# Designing an antibody Fv against a pentapeptide repeat-containing protein

Target, pentapeptide repeat-containing protein: MNNDELRKILEAHKVWVDSMGEKGRKANLSGANLRGADLRGANLRGANLRGADLPDHTFVIMGEIYPITITNGEYLRAGCQHHSVEKWRKFSKEEIVDMDGRKALEFYPRLLDILDFYLGKGERPDWLDNTGQ

Starting design, numbered sequentially along each chain: VH: QVQLVQSGAEVKKPGSSVKVSCKASGGISDSEAISWVRQAPGQGLEWMGRIFPFIGLANYAQKFQGRVTITADKSTSTAYMELSSLRSEDTAVYYCARQTFAPTKQMGKPFISVWGQGTAVTVSS VL: DIQMTQSPSSLSASVGDRVTITCRASQSIGSYLSWYQQKPGKAPKLLIYAASNLQSGVPSRFSGSGSGTDFTLTITSLQPEDFATYYCQQYYGLVYTFGQGTKVEIK

Predicted complex (target, then binder):
């Protein structure tokens, strides 16, 4: 699959996600060879990825309290929050609470565990050391 | 559904403080916040700050940093805004407002959904 | 702080007119923008959240569009009860800001 074909599919999929299925077209990437593809800006929620060959360090994680995707080892999407891995590791407590209140605050250590598992251990914000109170 | 009921109007002298209360009938969930917004006579809306009552975490607009304190009592579902060192230009209607997350979208940012009735604060000598 | 610039500051319109109000952010705010209606002596009322989502109980003649920096509130057939002041608000940052307001008056 060439980059122009993929871009068109992902643009239509974005419209499909943003309209809750009323407009655009859900991405069907079943069996697609996506090795070397740039997915860093993509929203893969609801995309058919069955049997697709994904780029390195790209993970679609179902079953968490937020839908999570990691793309090209550089971006993580949790629900509607899409940020670089570097930014995710540096958010303030105020920024995390502003995403979904206590639920986001309680999930955040697990989000960082997910990043550590798939991408390797990295830094965590200092304020997490003080949340044991 | 959820109503925000604010304390009554106040007349204050310059240099004093005012503390306005805001009770959420039906309670406040642990993902919700209470914002404070003021409106001087004939002027627009000005956001002052907010608190997540369940967490006890507040943040403020830079203009009010150092003069405003926003607190909450979770057991009574009541938020408070205290503004100190009052001046005549602090004469305004002060609103509390409930911030919620969209139920049908995973937005990840709270927006103001419900407003209190407002509390008139007059600062005059 | 993210600055929100509304235009026009006021407009005169007749019942049945199409009214358009714009709001521009000083940086990208994605779709984190809400619109409020305020009548004299009353608290503001939410019309639209997330740039384009109509709040429950708000008439379908109201609509919102835009993302990034440029946003529009449209009233497709102005009614007598729509004469009010309208505010946009960004909620992208930790510090929220309102536009200056747009007063819609009867011609």
């Amino acid at each position: 699959m060439n980059n122009d074909e993929l871009r068109k599919i992902l643009e239509a999929h974005k419209v499909w996600v943003d309209s809750m299925g009323e407009k655009g077209r859900k991405a069907n990437l079943s069996g697609a060879n996506l090795r070397g593809a740039d997915l860093r800006g993509a929203n893969l929620r609801g995309a058919n990825l069955r049997g697709a060959d994904l780029p390195d360090h790209t993970f679609v994680i179902m079953g968490e309290i937020y839908p999570i995707t990691i793309t090209n080892g550089e971006y993580l999407r949790a629900g509607c929050q899409h940020h670089s891995v570097e930014k995710w590791r540096k958010f303030s407590k105020e920024e995390i609470v502003d995403m979904d209140g206590r639920k986001a605050l309680e999930f955040y250590p697990r989000l960082l565990d997910i990043l550590d598992f798939y991408l390797g251990k990295g830094e965590r914000p200092d304020w997490l050391d003080n949340t044991g109170q | 559904q959820v109503q925000l009921v604010q304390s009554g109007a106040e007349v204050k002298k310059p240099g004093s403080s005012v503390k306005v209360s805001c009770k959420a009938s039906g309670g406040i969930s642990d993902s919700e916040a209470i914002s404070w917004v003021r409106q001087a006579p004939g002027q627009g809306l000005e956001w002052m700050g907010r608190i997540f009552p369940f967490i006890g975490l507040a943040n403020y607009a830079q203009k009010f940093q150092g003069r405003v304190t926003i607190t909450a009592d979770k057991s009574t579902s009541t938020a408070y805004m205290e503004l100190s060192s009052l001046r005549s230009e602090d004469t305004a209607v002060y609103y509390c407002a409930r911030q919620t997350f969209a139920p049908t979208k995973q937005m990840g940012k709270p927006f103001i959904s419900v407003w209190g009735q407002g509390t008139a604060v007059t600062v005059s000598s | 702080d993210i600055q929100m610039t509304q235009s026009p500051s006021s407009l005169s319109a007749s019942v049945g007119d199409r009214v358009t109000i714009t709001c521009r952010a000083s940086q990208s705010i994605g779709s984190y923008l809400s619109w409020y209606q305020q009548k004299p002596g009353k608290a503001p009322k939410l019309l639209i959240y997330a740039a384009s989502n109509l709040q429950s109980g708000v008439p379908s003649r109201f609509s919102g569009s835009g993302s990034g920096t440029d946003f529009t509130l449209t009233i497709t057939s102005l009614q007598p009860e729509d004469f009010a002041t309208y505010y946009c608000q960004q909620y992208y940052g930790l510090v929220y800001t309102f536009g200056q307001g747009t007063k819609v008056e009867i011609k």

All structures and outcomes here come from computer prediction, and none has been measured in an experiment.

## Light G93R

Problem: What does an arginine in place of this CDR-L3 glycine do?

Solution: Light G93R is predicted to bind more weakly. Gly93 only grazes target Asp98, and the mutant has no reliable pose. Despite the nearby acid, there may be no room for a long side chain. The starting sequence remains the working design.

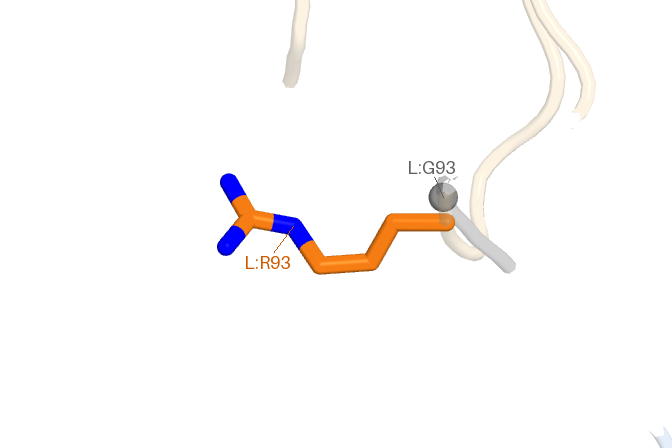
Light G93R, with the old residue gray and the new one orange; target residues, blue in these close-ups, are too distant to appear. Here and below, any dashes link polar atoms that lie close in one sampled model; the description keeps to bonds found in a majority of the models.

## Heavy F52I, F101L and P110R

Problem: How do these CDR-H2 and CDR-H3 substitutions fare together?

Solution: The mutant is predicted to bind far worse and is discarded. Originally, heavy Phe52 lies against target Val97 and Gly101, heavy Phe101 against target Asp98, Met99 and Asp100, and heavy Pro110 against target Asp98. No dependable pose remains, so the blame cannot be divided.

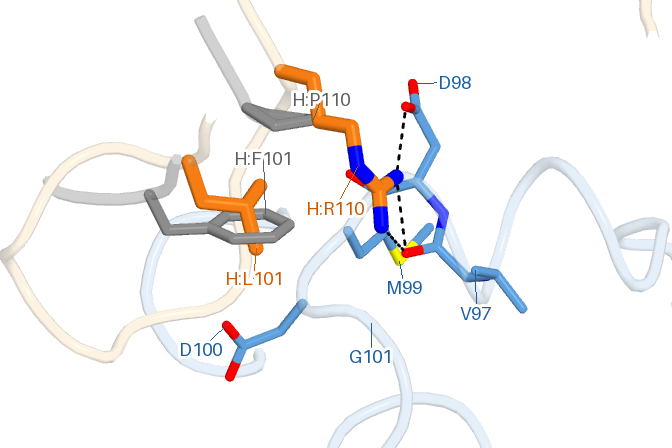
Heavy F101L and P110R beside target Val97 through Gly101.

## Light Y32H

Problem: Does a smaller ring in CDR-L1 matter?

Solution: Light Y32H is predicted to be neutral. Tyr32 brushes target Cys80 and Gln81, while histidine makes no consistent contact, suggesting there is little to lose here. The working design keeps tyrosine.

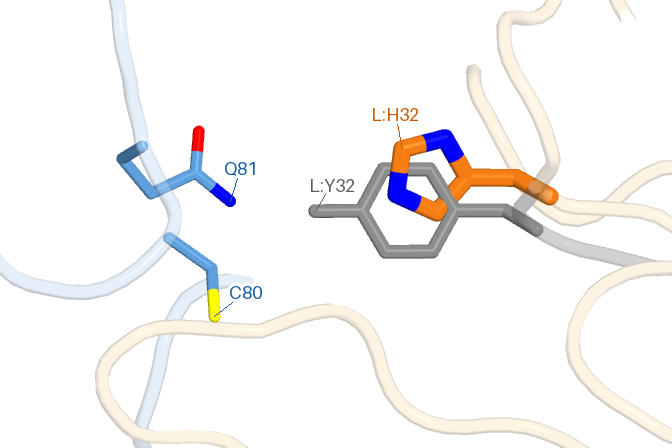
Light Y32H near target Cys80 and Gln81.

## Heavy F101R

Problem: What happens when this CDR-H3 ring gives way to a positive charge?

Solution: Heavy F101R is predicted to bind more tightly and becomes the working design. Phenylalanine merely rests against target Asp98 through Asp100. Arginine forms a salt bridge with Asp100 and hydrogen bonds to the backbone of Val97, Asp98 and Met99. Its charged, hydrogen-donating tip probably suits the exposed oxygens at this helix end.

Elsewhere, heavy Gln106 and light Tyr32 gain hydrogen bonds to the target, while heavy Gly108 and light Tyr96 lose theirs.

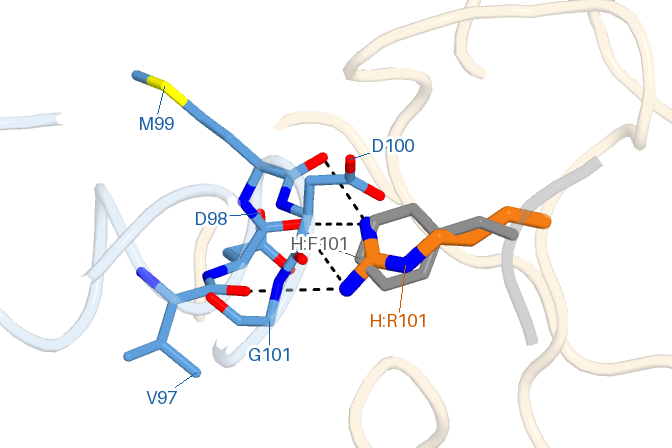
Heavy F101R beside target Val97 through Gly101.

## Heavy Q106R and light L94D

Problem: What follows from adding a charge to each CDR3 loop?

Solution: Predicted binding is much weaker, and neither substitution stays. Heavy Gln106 had hydrogen-bonded to the backbone of target Ile65 and Cys80 and touched Tyr66 and Pro67. Light Leu94 had rested on target Glu94, Glu95 and Asp98, an acidic patch that could repel aspartate. The mutant's pose is too uncertain to confirm this.

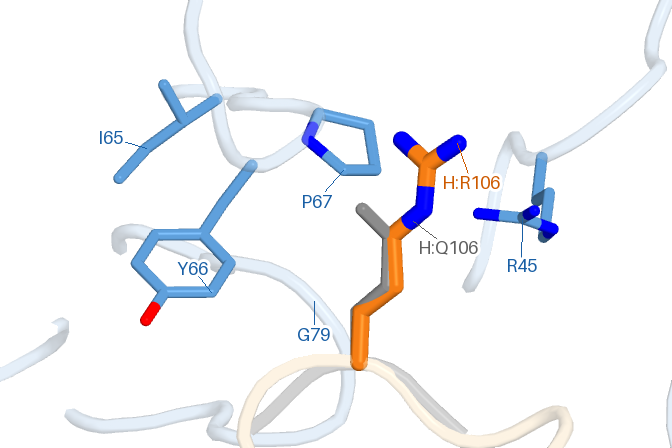
Heavy Q106R near target Arg45, Ile65, Tyr66 and Pro67.

## Heavy L57F and Q106M

Problem: How do a CDR-H2 phenylalanine and a CDR-H3 methionine perform?

Solution: The pair is predicted to be deleterious and is dropped. Heavy Phe57 keeps leucine's contacts with target Lys93 and Glu94 but loses Val97. Heavy Met106 preserves packing on target Tyr66 and Pro67 and the backbone bond to Cys80, but lacks glutamine's amide for bonding to Ile65. Either loss could contribute.

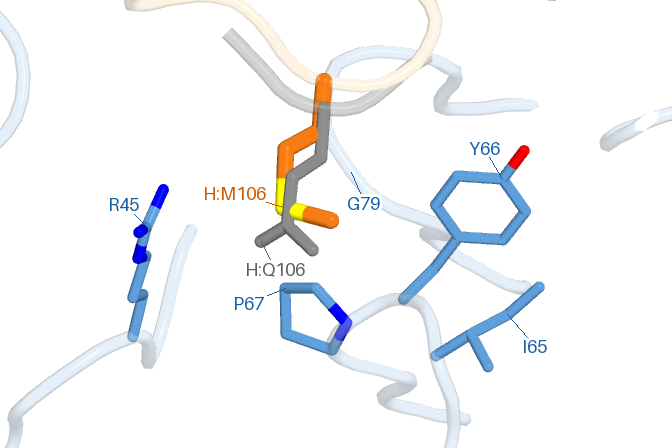
Heavy Q106M near target Arg45, Ile65, Tyr66 and Pro67.

## Heavy R101E, light Y32D and light L94S

Problem: What is the effect of two acids and a serine across the CDRs?

Solution: This mutant is predicted to bind far more weakly, so the working design stands. It has no trustworthy pose. Glutamate replaces the heavy arginine that paired with target Asp100, making repulsion plausible. However, light Tyr32, bonded to target Gln81, and light Leu94, lying on the acidic patch, are also replaced.

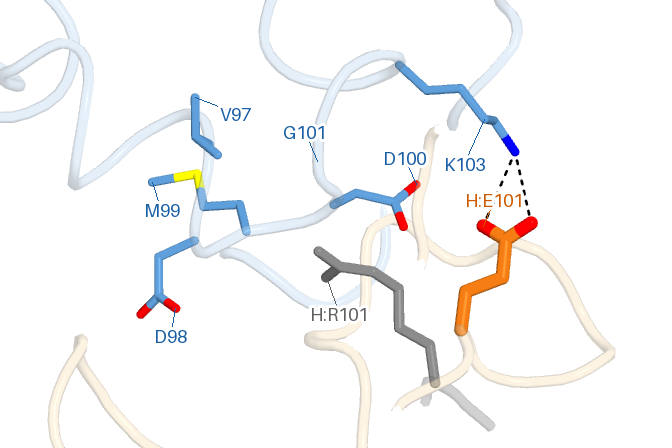
Heavy R101E beside target Val97 through Gly101 and Lys103.

## Heavy F52S, heavy L57F and light Y32H

Problem: What results from altering CDR-H2 and CDR-L1 together?

Solution: The combination is predicted to bind about as well and is not adopted. Heavy positions 52 and 57 both lose target Val97, with Phe57 retaining only Glu94. Light His32 preserves the hydrogen bond to target Gln81. Light Tyr92 newly packs against and bonds to target His83, perhaps offsetting the losses.

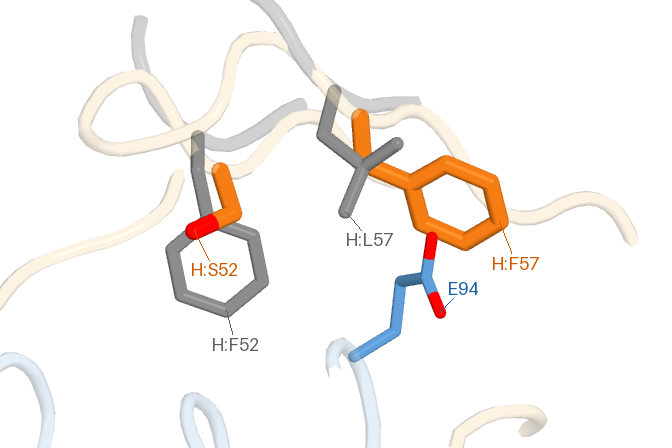
Heavy L57F and F52S near target Glu94, with the previous binder overlaid on the new pose.

## Heavy Q106F

Problem: How does an aromatic ring compare with this CDR-H3 amide?

Solution: Heavy Q106F is predicted to bind worse, so glutamine stays. The ring touches target Arg45 and Pro67, and the backbone bond to Cys80 survives. Packing on Tyr66 and the hydrogen bond to Ile65 disappear, as does light Tyr32's bond to target Gln81. Methionine also loses the Ile65 bond, which suggests the amide matters.

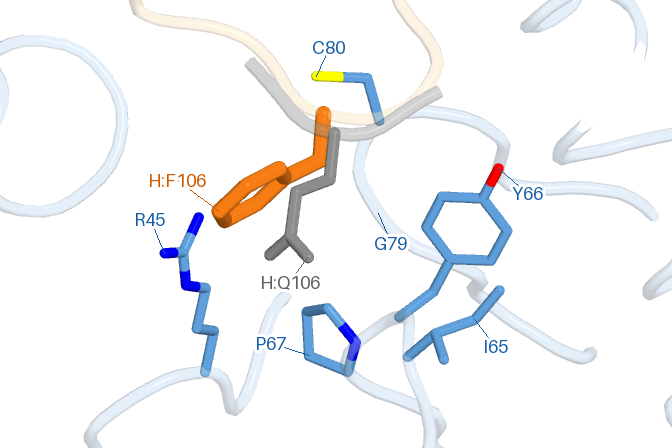
Heavy Q106F near target Arg45, Ile65, Tyr66, Pro67 and Cys80.

## Heavy F54L and A102P

Problem: What do a CDR-H2 leucine and a CDR-H3 proline bring?

Solution: Together they are predicted to be beneficial, and both enter the working design. Heavy Phe54 packs against target Arg102, whereas Leu54 engages it through a backbone hydrogen bond. Neither alanine nor proline at heavy 102 steadily touches the target, though proline might stiffen the loop. Light Tyr32 loses its bond to target Gln81. Neither substitution can be credited alone.

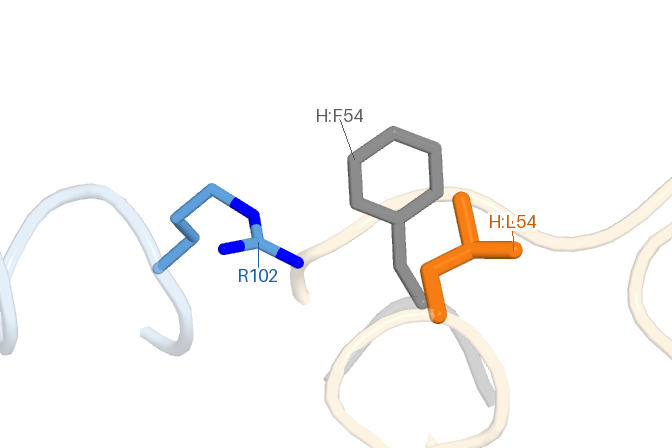
Heavy F54L beside target Arg102.

## Heavy G108L, light Y32K and light L94N

Problem: How does the design respond to these CDR-H3, CDR-L1 and CDR-L3 substitutions?

Solution: The mutant is predicted to bind more weakly and is set aside. Heavy Leu108 reaches target Cys80, where glycine only skimmed Met99. Light Lys32 loses a faint contact with target Gln81. Light Asn94 trades leucine's packing across the acidic patch for a hydrogen bond to target Glu94, possibly a poor exchange.

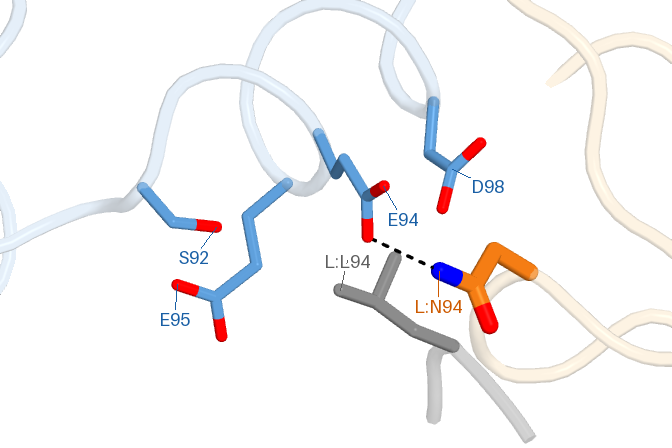
Light L94N near target Ser92, Glu94, Glu95 and Asp98.

## Heavy D30Q

Problem: What happens when this CDR-H1 acid becomes a neutral amide?

Solution: Heavy D30Q is predicted to be deleterious, and aspartate is retained. Both side chains pack against target Arg102, but only aspartate forms a salt bridge. Losing that charge pair is the likely cost.

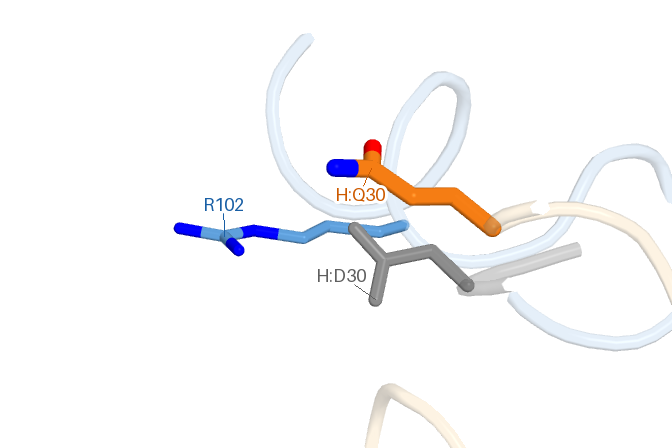
Heavy D30Q beside target Arg102.

## Heavy D30E, R101D and M107N

Problem: How do these CDR-H1 and CDR-H3 substitutions combine?

Solution: They are predicted to bind worse, leaving the working design unchanged. Heavy Glu30 still contacts target Arg102 but loses the salt bridge and sits near Glu106. Heavy Asp101 faces target Asp100 with a like charge, and arginine's bonds are gone.

Heavy Met107 had nestled among target Tyr66, Ala78, Gln81, Met99 and Ala104, while the shorter, polar asparagine makes no lasting contact. Any of these losses could matter.

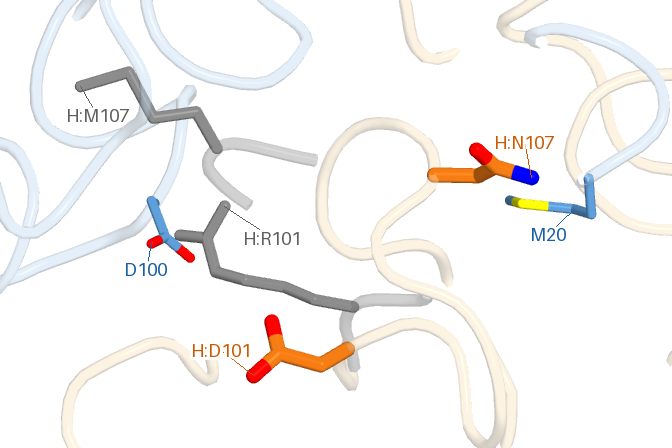
Heavy M107N and R101D with target Met20 and Asp100, the previous binder overlaid on the new pose.

## Heavy I55V, heavy S113V and light Y92G

Problem: What do valines in CDR-H2 and CDR-H3 and a glycine in CDR-L3 do?

Solution: The mutant is predicted to bind better and becomes the working design. Heavy Val55 keeps target Val97 and Arg102 and exchanges Gly101 for Leu105. Heavy 113 and light 92 have no steady target contact before or after.

Heavy Asp30 gains a backbone bond to target Arg102 and packing on Lys103, while heavy Leu54 loses its bond to Arg102. The same shifts appear in the mutant carrying heavy G108L, predicted to be weaker, so the contacts do not clearly explain the gain.

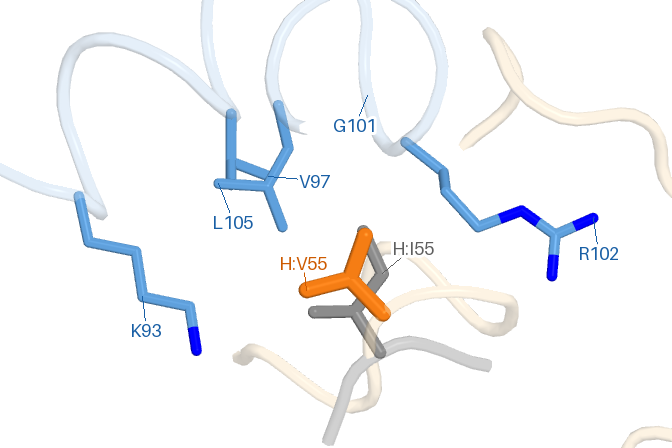
Heavy I55V near target Lys93, Val97, Gly101, Arg102 and Leu105.

## Heavy F52I

Problem: What does this CDR-H2 substitution do on its own?

Solution: Heavy F52I is predicted to bind more weakly and is not kept. Phenylalanine covers target Val97, Asp98 and Gly101, while isoleucine scarcely reaches Val97. Heavy Asp30 also loses contacts with target Arg102 and Lys103. The ring probably helps in this setting, although the earlier neutral mutant with serine here suggests other changes can compensate.

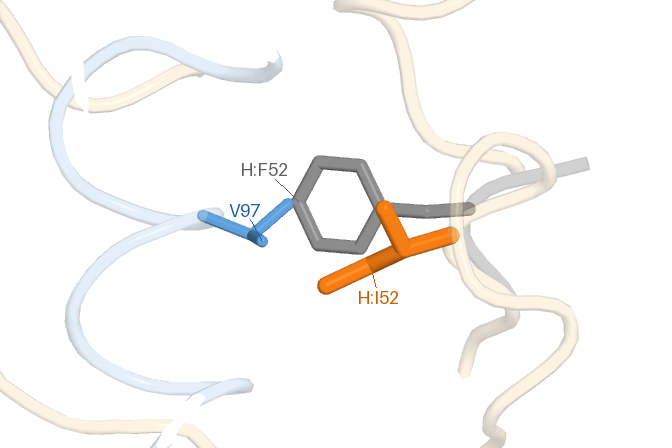
Heavy F52I near target Val97, with the previous binder overlaid on the new pose.

## The final design

The best design carries heavy F54L, I55V, F101R, A102P and S113V, plus light Y92G. It is predicted to bind far more tightly than the start, with a confidently modelled interface.

Final sequence: VH: QVQLVQSGAEVKKPGSSVKVSCKASGGISDSEAISWVRQAPGQGLEWMGRIFPLVGLANYAQKFQGRVTITADKSTSTAYMELSSLRSEDTAVYYCARQTRPPTKQMGKPFIVVWGQGTAVTVSS VL: DIQMTQSPSSLSASVGDRVTITCRASQSIGSYLSWYQQKPGKAPKLLIYAASNLQSGVPSRFSGSGSGTDFTLTITSLQPEDFATYYCQQYGGLVYTFGQGTKVEIK

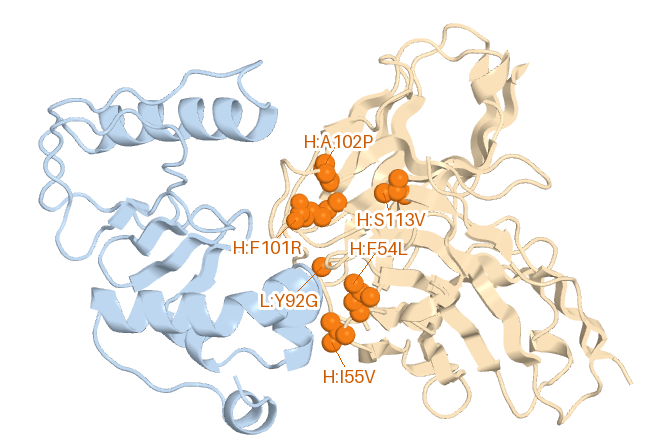
The final complex, target pale blue and binder pale orange, with side chains changed from the start as orange spheres.

## What this target wants

The predictions favor matched charges along the target stretch from Glu94 to Leu105. Heavy Arg101 pairs with target Asp100, heavy Asp30 with target Arg102, and heavy Arg50 and Lys109 with target Asp98. Single substitutions support the first two pairs, while the others go untested.

They also favor nonpolar packing, with heavy Phe52, Val55 and Leu57 on target Val97, light Leu94 across the acidic patch, and heavy Met107 against target Tyr66 and Met99. At heavy 106, they prefer glutamine, whose amide reaches the backbone of target Ile65.

The models disfavor arginine at light 93, glutamine at heavy 30, isoleucine at heavy 52 and phenylalanine at heavy 106. Acids at heavy 101 and polar replacements for light Leu94 or heavy Met107 also look best avoided, though that evidence comes only from combined substitutions.